Interviewer: The target is a bacterial transcriptional regulator of the HxlR family.

Target sequence: MKETKVAIPHEECNCEFRSFLDRVADKWSLLLIATLERTPNQRSRFSNLKNAVPGISQRMLTTTLRNLERDGLVVRHYFPEIPPRVEYELSPLGKNLMCPIGELMQWIRLNWETIKKAREYYDQKQQ

Starting minibinder sequence: PPSREELIELYMPYGLAYVKASEDEGYTVADFYNPIVIMEGSVAEEWPDLAQEIWDRAKAELAQ

Modelled complex:
Amino acid sequence: MKETKVAIPHEECNCEFRSFLDRVADKWSLLLIATLERTPNQRSRFSNLKNAVPGISQRMLTTTLRNLERDGLVVRHYFPEIPPRVEYELSPLGKNLMCPIGELMQWIRLNWETIKKAREYYDQKQQ
Amino acid sequence: PPSREELIELYMPYGLAYVKASEDEGYTVADFYNPIVIMEGSVAEEWPDLAQEIWDRAKAELAQ
């Protein structure tokens, strides 16, 4: 961001940005995208994804995958076996999204101790 | 919209197939809940325990 936001109409910036944030600001979406990226050359079944994302319920995983598929970030593969096999992977768009997500994750990793110390200091002062 | 019992009848054959395959392929009820049943049949999400009930009935049938 090199300039002020005064030149960009609030409504136009807000609509696209907010709509996309509803998808990626959800922690389940970010964790799931990161999980799929860590599984290179493999597609994952629903149960494998559920096991790989601690604390996620079946309902939340279903909703998250549906939303990611709807936005073109995840591809669902159906194999007409008996019983049918369904697998998920990141789309090319979803893989491209991992670059900015990875940079955010790295920033968090490098600064987490600083953030923790600031939180502790604040919490102690508010007592 | 289909009733809960109509959904059980509709998905029971898939439940039986998943339970039969569960030991060899590592399928669980979560894979039966999986996108074929849940996302293709979004009505089934109105009944959150439906997949578990079908799974349990299928296990009981196969145990006979």
């Amino acid at each position: 961001m090199k300039e002020t936001k005064v030149a960009i109409p609030h409504e136009e910036c807000n609509c696209e940005f907010r709509s996309f944030l509803d998808r990626v600001a959800d922690k389940w979406s970010l964790l799931l995208i990161a999980t799929l990226e860590r599984t290179p050359n493999q597609r994952s079944r629903f149960s494998n994804l559920k096991n790989a994302v601690p604390g996620i319920s079946q309902r939340m995983l279903t909703t998250t995958l549906r939303n990611l598929e709807r936005d073109g970030l995840v591809v669902r593969h159906y194999f007409p076996e008996i019983p049918p096999r369904v697998e998920y992977e990141l789309s090319p768009l979803g893989k491209n999204l991992m670059c900015p997500i990875g940079e955010l994750m790295q920033w968090i990793r490098l600064n987490w101790e600083t953030i923790k110390k600031a939180r502790e200091y604040y919490d102690q002062k508010q007592q | 919209p289909p009733s809960r019992e109509e959904l059980i009848e509709l998905y029971m054959p898939y439940g039986l197939a998943y339970v039969k395959a569960s030991e060899d392929e590592g399928y669980t009820v979560a894979d039966f809940y999986n996108p074929i049943v849940i996302m293709e049949g979004s009505v089934a999400e109105e009944w959150p325990d439906l997949a578990q009930e079908i799974w349990d009935r299928a296990k009981a049938e196969l145990a006979q």

Designer: All the structures and outcomes here are computed predictions, with no experimental measurement behind them.

Interviewer: Is the E40Y variant predicted to strengthen or weaken binding?

Designer: It is predicted to weaken it. The binder's Glu40, in a loop, forms a salt bridge with the target's Arg76. Tyrosine has no negative charge to offer that arginine, which may explain the loss, though the variant cannot be placed reliably on the target. The starting design remains the parent, the one on which substitutions are made.

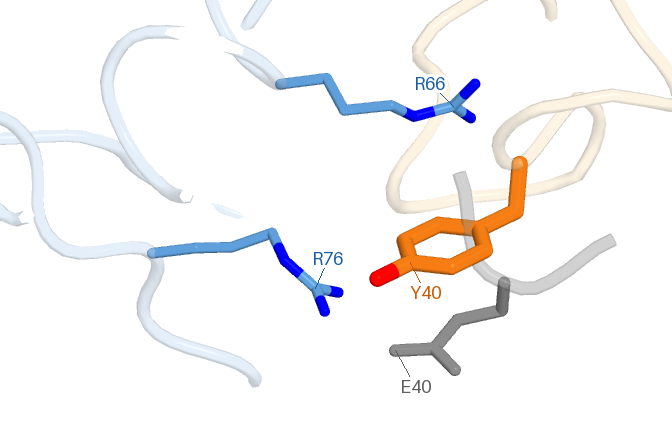
E40Y is overlaid on the parent's pose near Arg66 and Arg76, with the old side chain gray, the new one orange and target residues blue. Dashes in these pictures mark polar contacts in a single prediction; only those that persist from model to model count as bonds in the text.

Interviewer: Might D31N+P35K be expected to bind more poorly?

Designer: Yes, poorer binding is expected. In the binder's second helix, Asp31 hydrogen bonds to the side chain and backbone of the target's Ser47, while Pro35 only grazes the target. Asparagine may accept those bonds less well, and lysine brings positive charge to an arginine-rich surface. The variant's position is uncertain, and either substitution could be responsible.

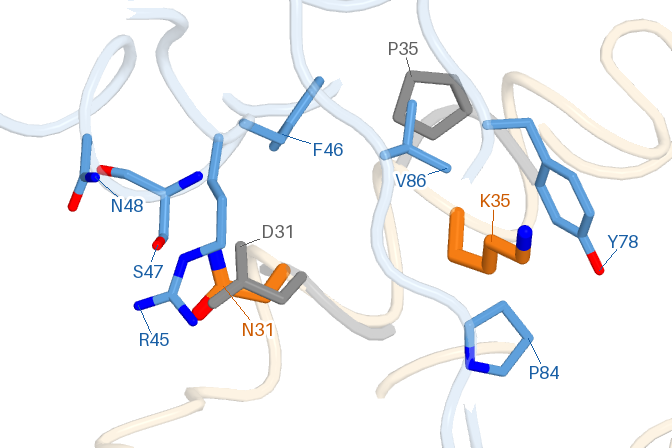
D31N+P35K is overlaid on the parent's pose beside target residues including Ser47, Tyr78 and Val86.

Interviewer: Describe how A17I+A21K binds compared with the parent.

Designer: It is modelled to bind more weakly. Both alanines lie in the first helix and rest against Pro83 in a target loop. Larger side chains might crowd that proline, but no dependable arrangement emerges, and their effects cannot be separated.

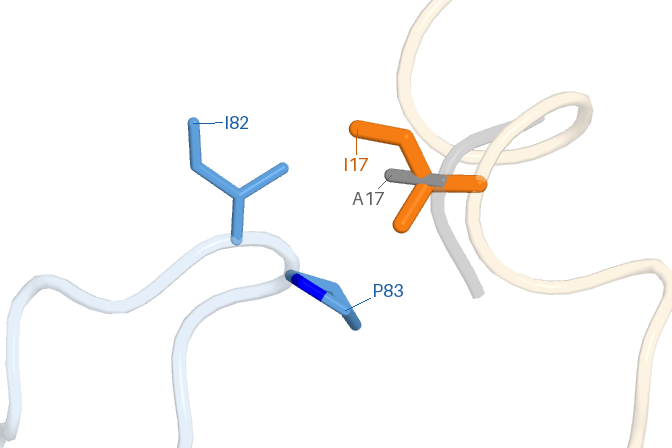
A17I is shown on the parent's pose with the target's Ile82 and Pro83.

Interviewer: Would E23P+N34D be a step backward?

Designer: No, it is a predicted step forward and becomes the parent. In the second helix, Asn34 lies against the target's Phe46 and Val86. Asp34 keeps Phe46 and trades Val86 for Tyr88, with which it forms a hydrogen bond. The binder's Asp31 also gains a salt bridge to the target's Arg45, and its Ile38 now meets Val86. A carboxylate suits a tyrosine hydroxyl, and position 23 in the first helix has no lasting target contact before or after, so N34D seems the likelier cause, though it is not isolated.

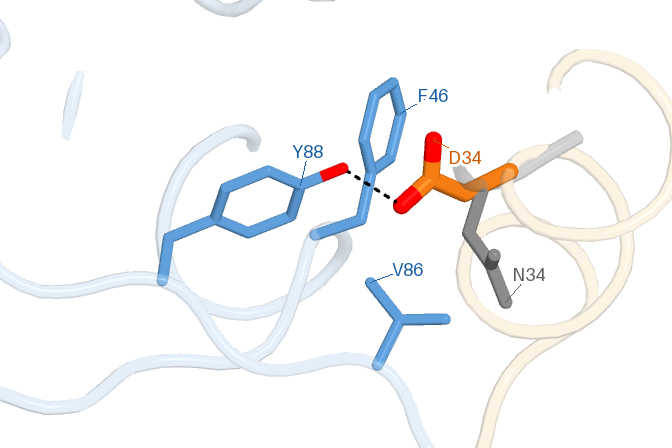
N34D is shown with the target's Phe46, Val86 and Tyr88.

Interviewer: How does A17Q stack up against the new parent?

Designer: Roughly level in predicted binding, so it is not kept. Glutamine touches the target's Ile82 and Pro83, just as alanine does in this parent. A longer, flexible side chain apparently fits without adding anything useful.

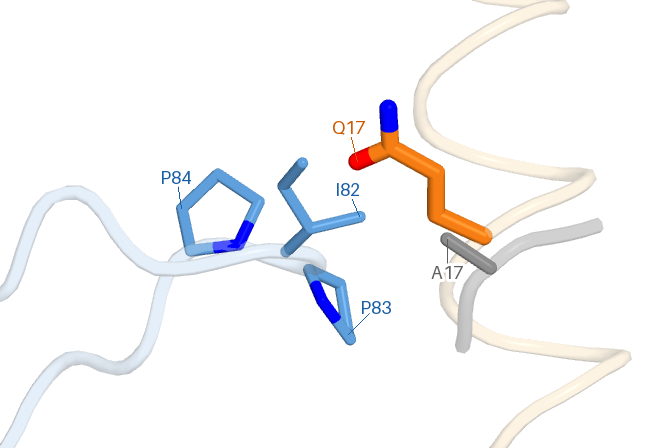
A17Q appears beside the target's Ile82, Pro83 and Pro84.

Interviewer: Assess whether G26E+Y33H damages binding.

Designer: It does; predicted binding suffers badly. The backbone of the binder's Gly26, in a loop, hydrogen bonds to the target's Arg45, while Tyr33 in the second helix leans on the target's Phe46 and Gln58. Glutamate may restrict a turn that glycine allows, and histidine offers a smaller ring. Both are guesses, since the variant's contacts are unresolved.

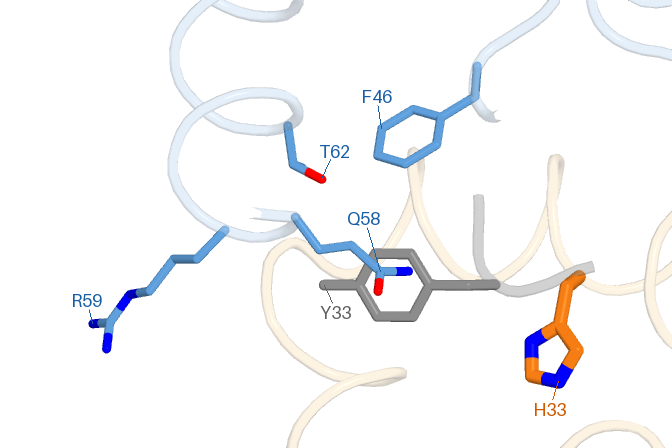
Y33H is shown with the target's Phe46, Gln58, Arg59 and Thr62.

Interviewer: Is A30D+D34E predicted to strengthen or weaken binding?

Designer: To weaken it. Ala30, in the second helix, sits against the target's Phe46 and Ser47, where a charged group may fit poorly. Glutamate at 34 keeps the charge but adds a carbon, possibly spoiling the hydrogen bond to the target's Tyr88. The modelled complex is too uncertain to support one explanation over the other.

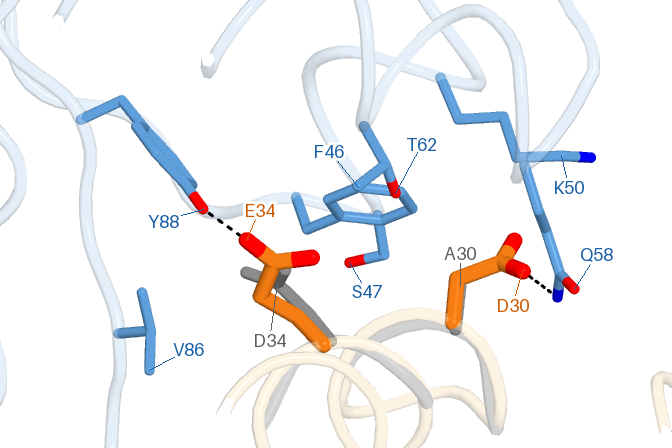
A30D+D34E appears among target residues including Phe46, Ser47, Lys50 and Tyr88.

Interviewer: Might D31H+I38F bind more poorly?

Designer: Yes, much poorer binding is expected. Histidine is an unlikely stand-in for Asp31, whose carboxylate engages the target's Arg45 and Ser47. Farther along that helix, Ile38 fits against the target's Arg76 and Val86, where phenylalanine could be too bulky. Either might account for the result, and the variant finds no clear seat.

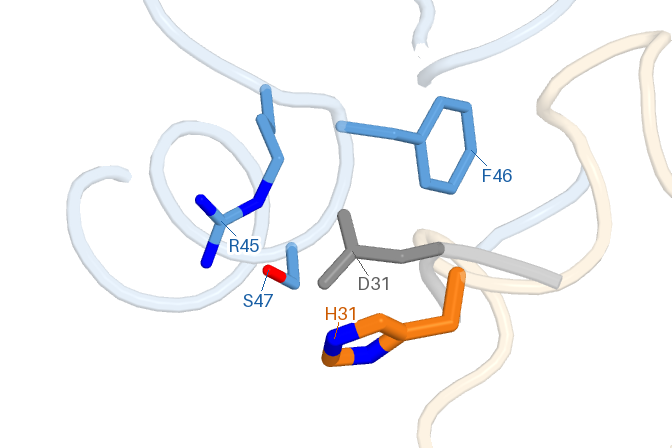
D31H is overlaid on the parent's pose with the target's Arg45, Phe46 and Ser47.

Interviewer: Describe how T28I binds relative to the parent.

Designer: It is computed to bind far more weakly. The binder's Thr28 only brushes the target's Ser47, and the variant has no trustworthy placement, so contacts do not explain this. Thr28 lies in the loop just before the second helix, and its hydroxyl might cap that helix, which isoleucine cannot do.

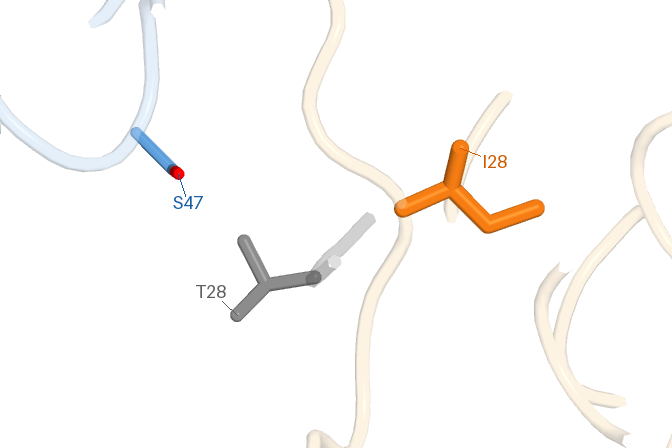
T28I is shown on the parent's pose beside the target's Ser47.

Interviewer: Would V37S+I54V set this binder back?

Designer: No, predicted binding moves forward, and both substitutions enter the parent. In the second helix, Val37 hardly reaches the target's Thr62 and Arg66, whereas Ser37 hydrogen bonds to Arg66. A small polar group plausibly suits that arginine better than a hydrophobic one. Position 54, in the fourth helix, has no steady target contact with either residue, but could contribute through the fold. Meanwhile, the binder's Tyr14 loses contact with the target's Pro84.

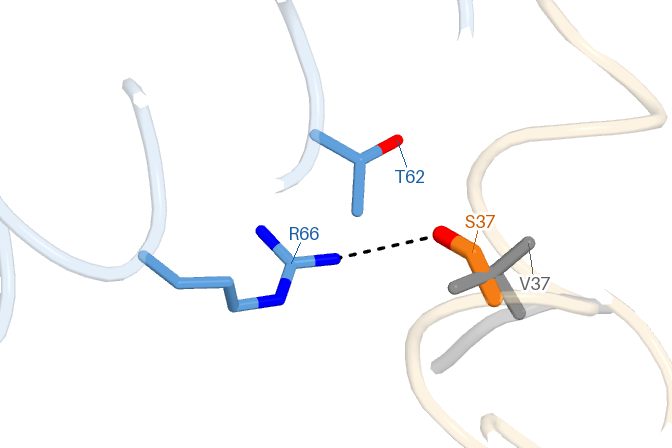
V37S is shown with the target's Thr62 and Arg66.

Interviewer: How does D31H+D34Q stack up against that parent?

Designer: Far behind it in predicted binding. The variant removes two carboxylates, one serving the target's Arg45 and Ser47 and the other its Tyr88, and has no well-defined binding position. Both variants containing D31H fare very poorly, which casts suspicion on it, but each carries a second substitution.

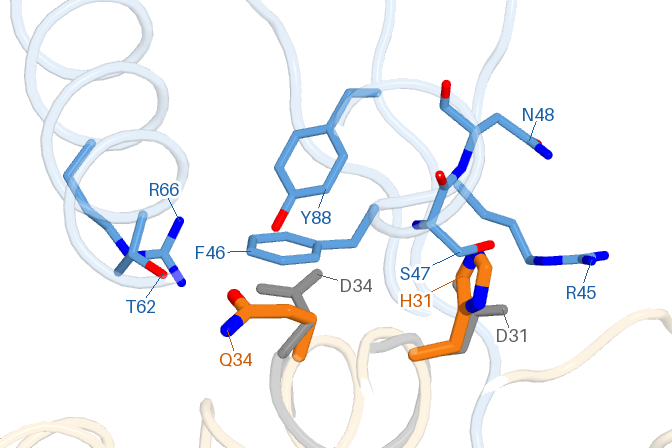
D31H+D34Q is overlaid on the parent's pose near target residues including Arg45, Ser47, Arg66 and Tyr88.

Interviewer: Assess whether A17F harms binding.

Designer: It does; modelled binding falls sharply. The binder's Ala17 rests on the target's Pro83, and where phenylalanine would settle is unclear. Since glutamine is tolerated here in an earlier parent, the likely trouble is the broad, rigid ring, which cannot bend away as a flexible chain can.

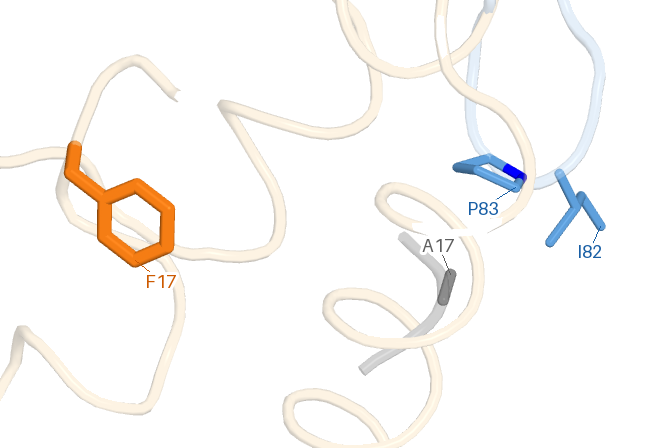
A17F is shown on the parent's pose with the target's Ile82 and Pro83.

Interviewer: Should Y18A+D31G strengthen or weaken binding?

Designer: It is predicted to weaken it greatly. Tyr18, in the first helix, lies against the target's Pro83 and Pro84 and hydrogen bonds to the Pro84 backbone. Alanine lacks both ring and hydroxyl, and glycine at 31 has no side chain for the target's Arg45 and Ser47. No convincing complex results, perhaps because two anchors go at once, though their shares are unknown.

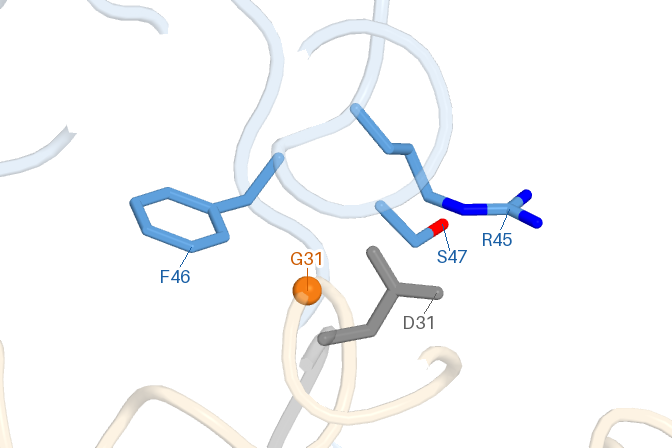
D31G is overlaid on the parent's pose beside the target's Arg45, Phe46 and Ser47.

Interviewer: Might S37D be expected to bind more poorly?

Designer: Yes, far poorer binding is expected. Serine's hydrogen bond to the target's Arg66 becomes a salt bridge, and the binder's Tyr14 regains the target's Pro84. Those contacts look favorable and do not explain the drop. Possibly the new charge repels the binder's own Asp34, one helical turn away, or is costly to remove from water.

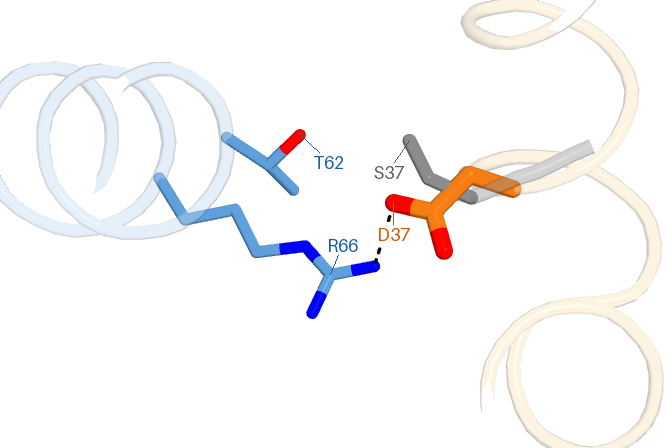
S37D appears with the target's Thr62 and Arg66.

Interviewer: Describe how P35F binds compared with the parent.

Designer: It is predicted to bind much more tightly, and becomes the parent. The binder's Pro35 scarcely meets the target's Val86, while Phe35 settles against its Tyr78 and Pro84. The ring probably covers a hydrophobic patch that proline leaves open, and removing proline may also steady the second helix. The binder's Tyr14 returns to Pro84 as well. The gain comes even though the target's Arg45 loses its hydrogen bond with Gly26 and its packing and salt bridge with Asp31.

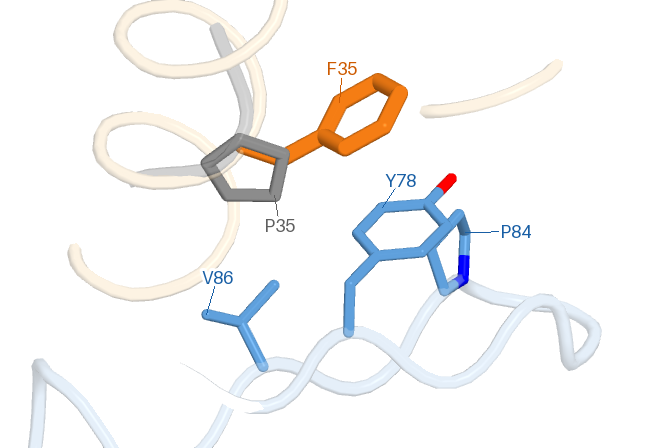
P35F is shown with the target's Tyr78, Pro84 and Val86.

Interviewer: Would G41P be a step backward?

Designer: No, the prediction is more like standing still, and the parent stays. Gly41, in the third helix, has no persistent target contact, and proline only skims the target's Arg66, apparently too lightly to matter.

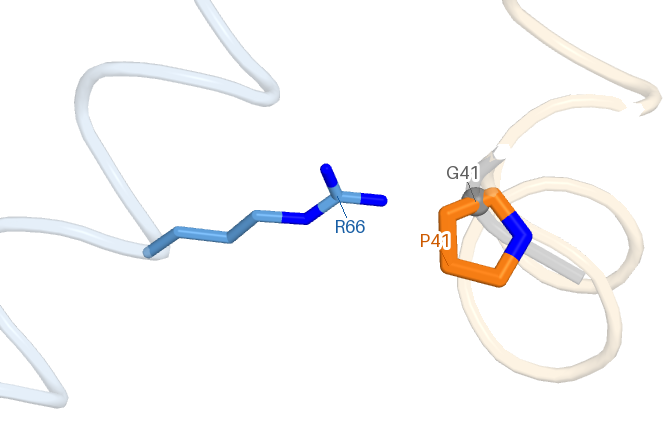
G41P appears beside the target's Arg66.

Interviewer: How does E46Q stack up against the parent?

Designer: About level in computed binding, and it is not carried forward. Neither glutamate nor glutamine at this position in the binder's third helix holds a target contact, so the charge seems dispensable.

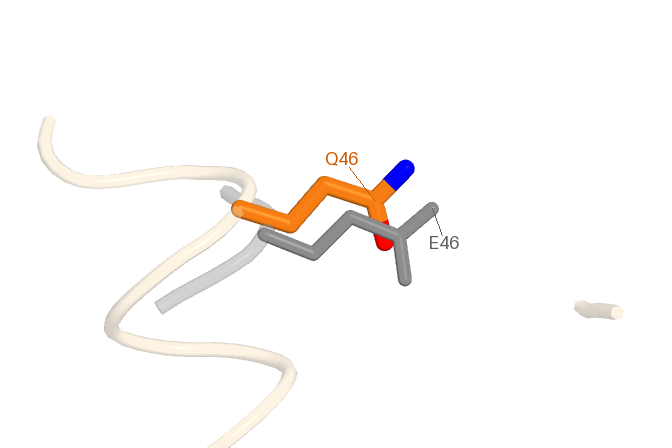
E46Q is shown with no target residue close enough to be drawn.

Interviewer: Which design comes out best overall?

Designer: The one carrying E23P+N34D+P35F+V37S+I54V. It is predicted to bind far better than the starting design, and its interface is modelled with confidence.

Its sequence is: PPSREELIELYMPYGLAYVKASPDEGYTVADFYDFISIMEGSVAEEWPDLAQEVWDRAKAELAQ

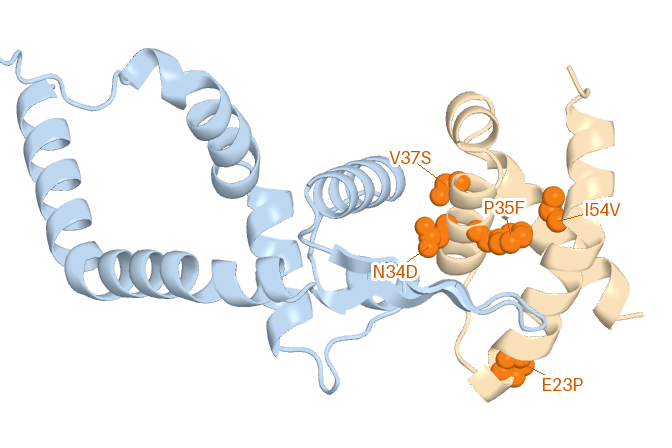
The whole final complex shows the target in pale blue and the binder in pale orange, with side chains that differ from the start as orange spheres.

Interviewer: What does this target want from a binder?

Designer: The predictions favor nonpolar cover for the target's Pro83 and Pro84. The binder supplies it with tyrosines at 14, 18 and 27, small alanines at 17 and 21, and phenylalanine at 35, which also reaches the target's Tyr78 and gives the clearest single gain.

Along the second helix, they favor short polar side chains: Asp31 for the target's Ser47, Asp34 for its Tyr88 and Arg66, and Ser37 for Arg66 too. Around these, the binder's Ala30 and Tyr33 cover the target's Phe46, and its Ile38 meets the target's Arg76 and Val86. In the best design, the binder's Glu25 backbone bonds to the target's Arg45, and its Glu45 pairs with the target's Arg59. Binder Thr28 is worth keeping, and probably Glu40, although its original salt bridge is absent from that design.

The predictions argue against phenylalanine at binder position 17, isoleucine at 28, aspartate at 37 and tyrosine at 40. They also discourage replacing Asp31 or Asp34, though that evidence comes only from paired substitutions. Despite the target's many arginines, an extra salt bridge does not guarantee better predicted binding; close fit and well-placed hydrogen bonds appear to count for more.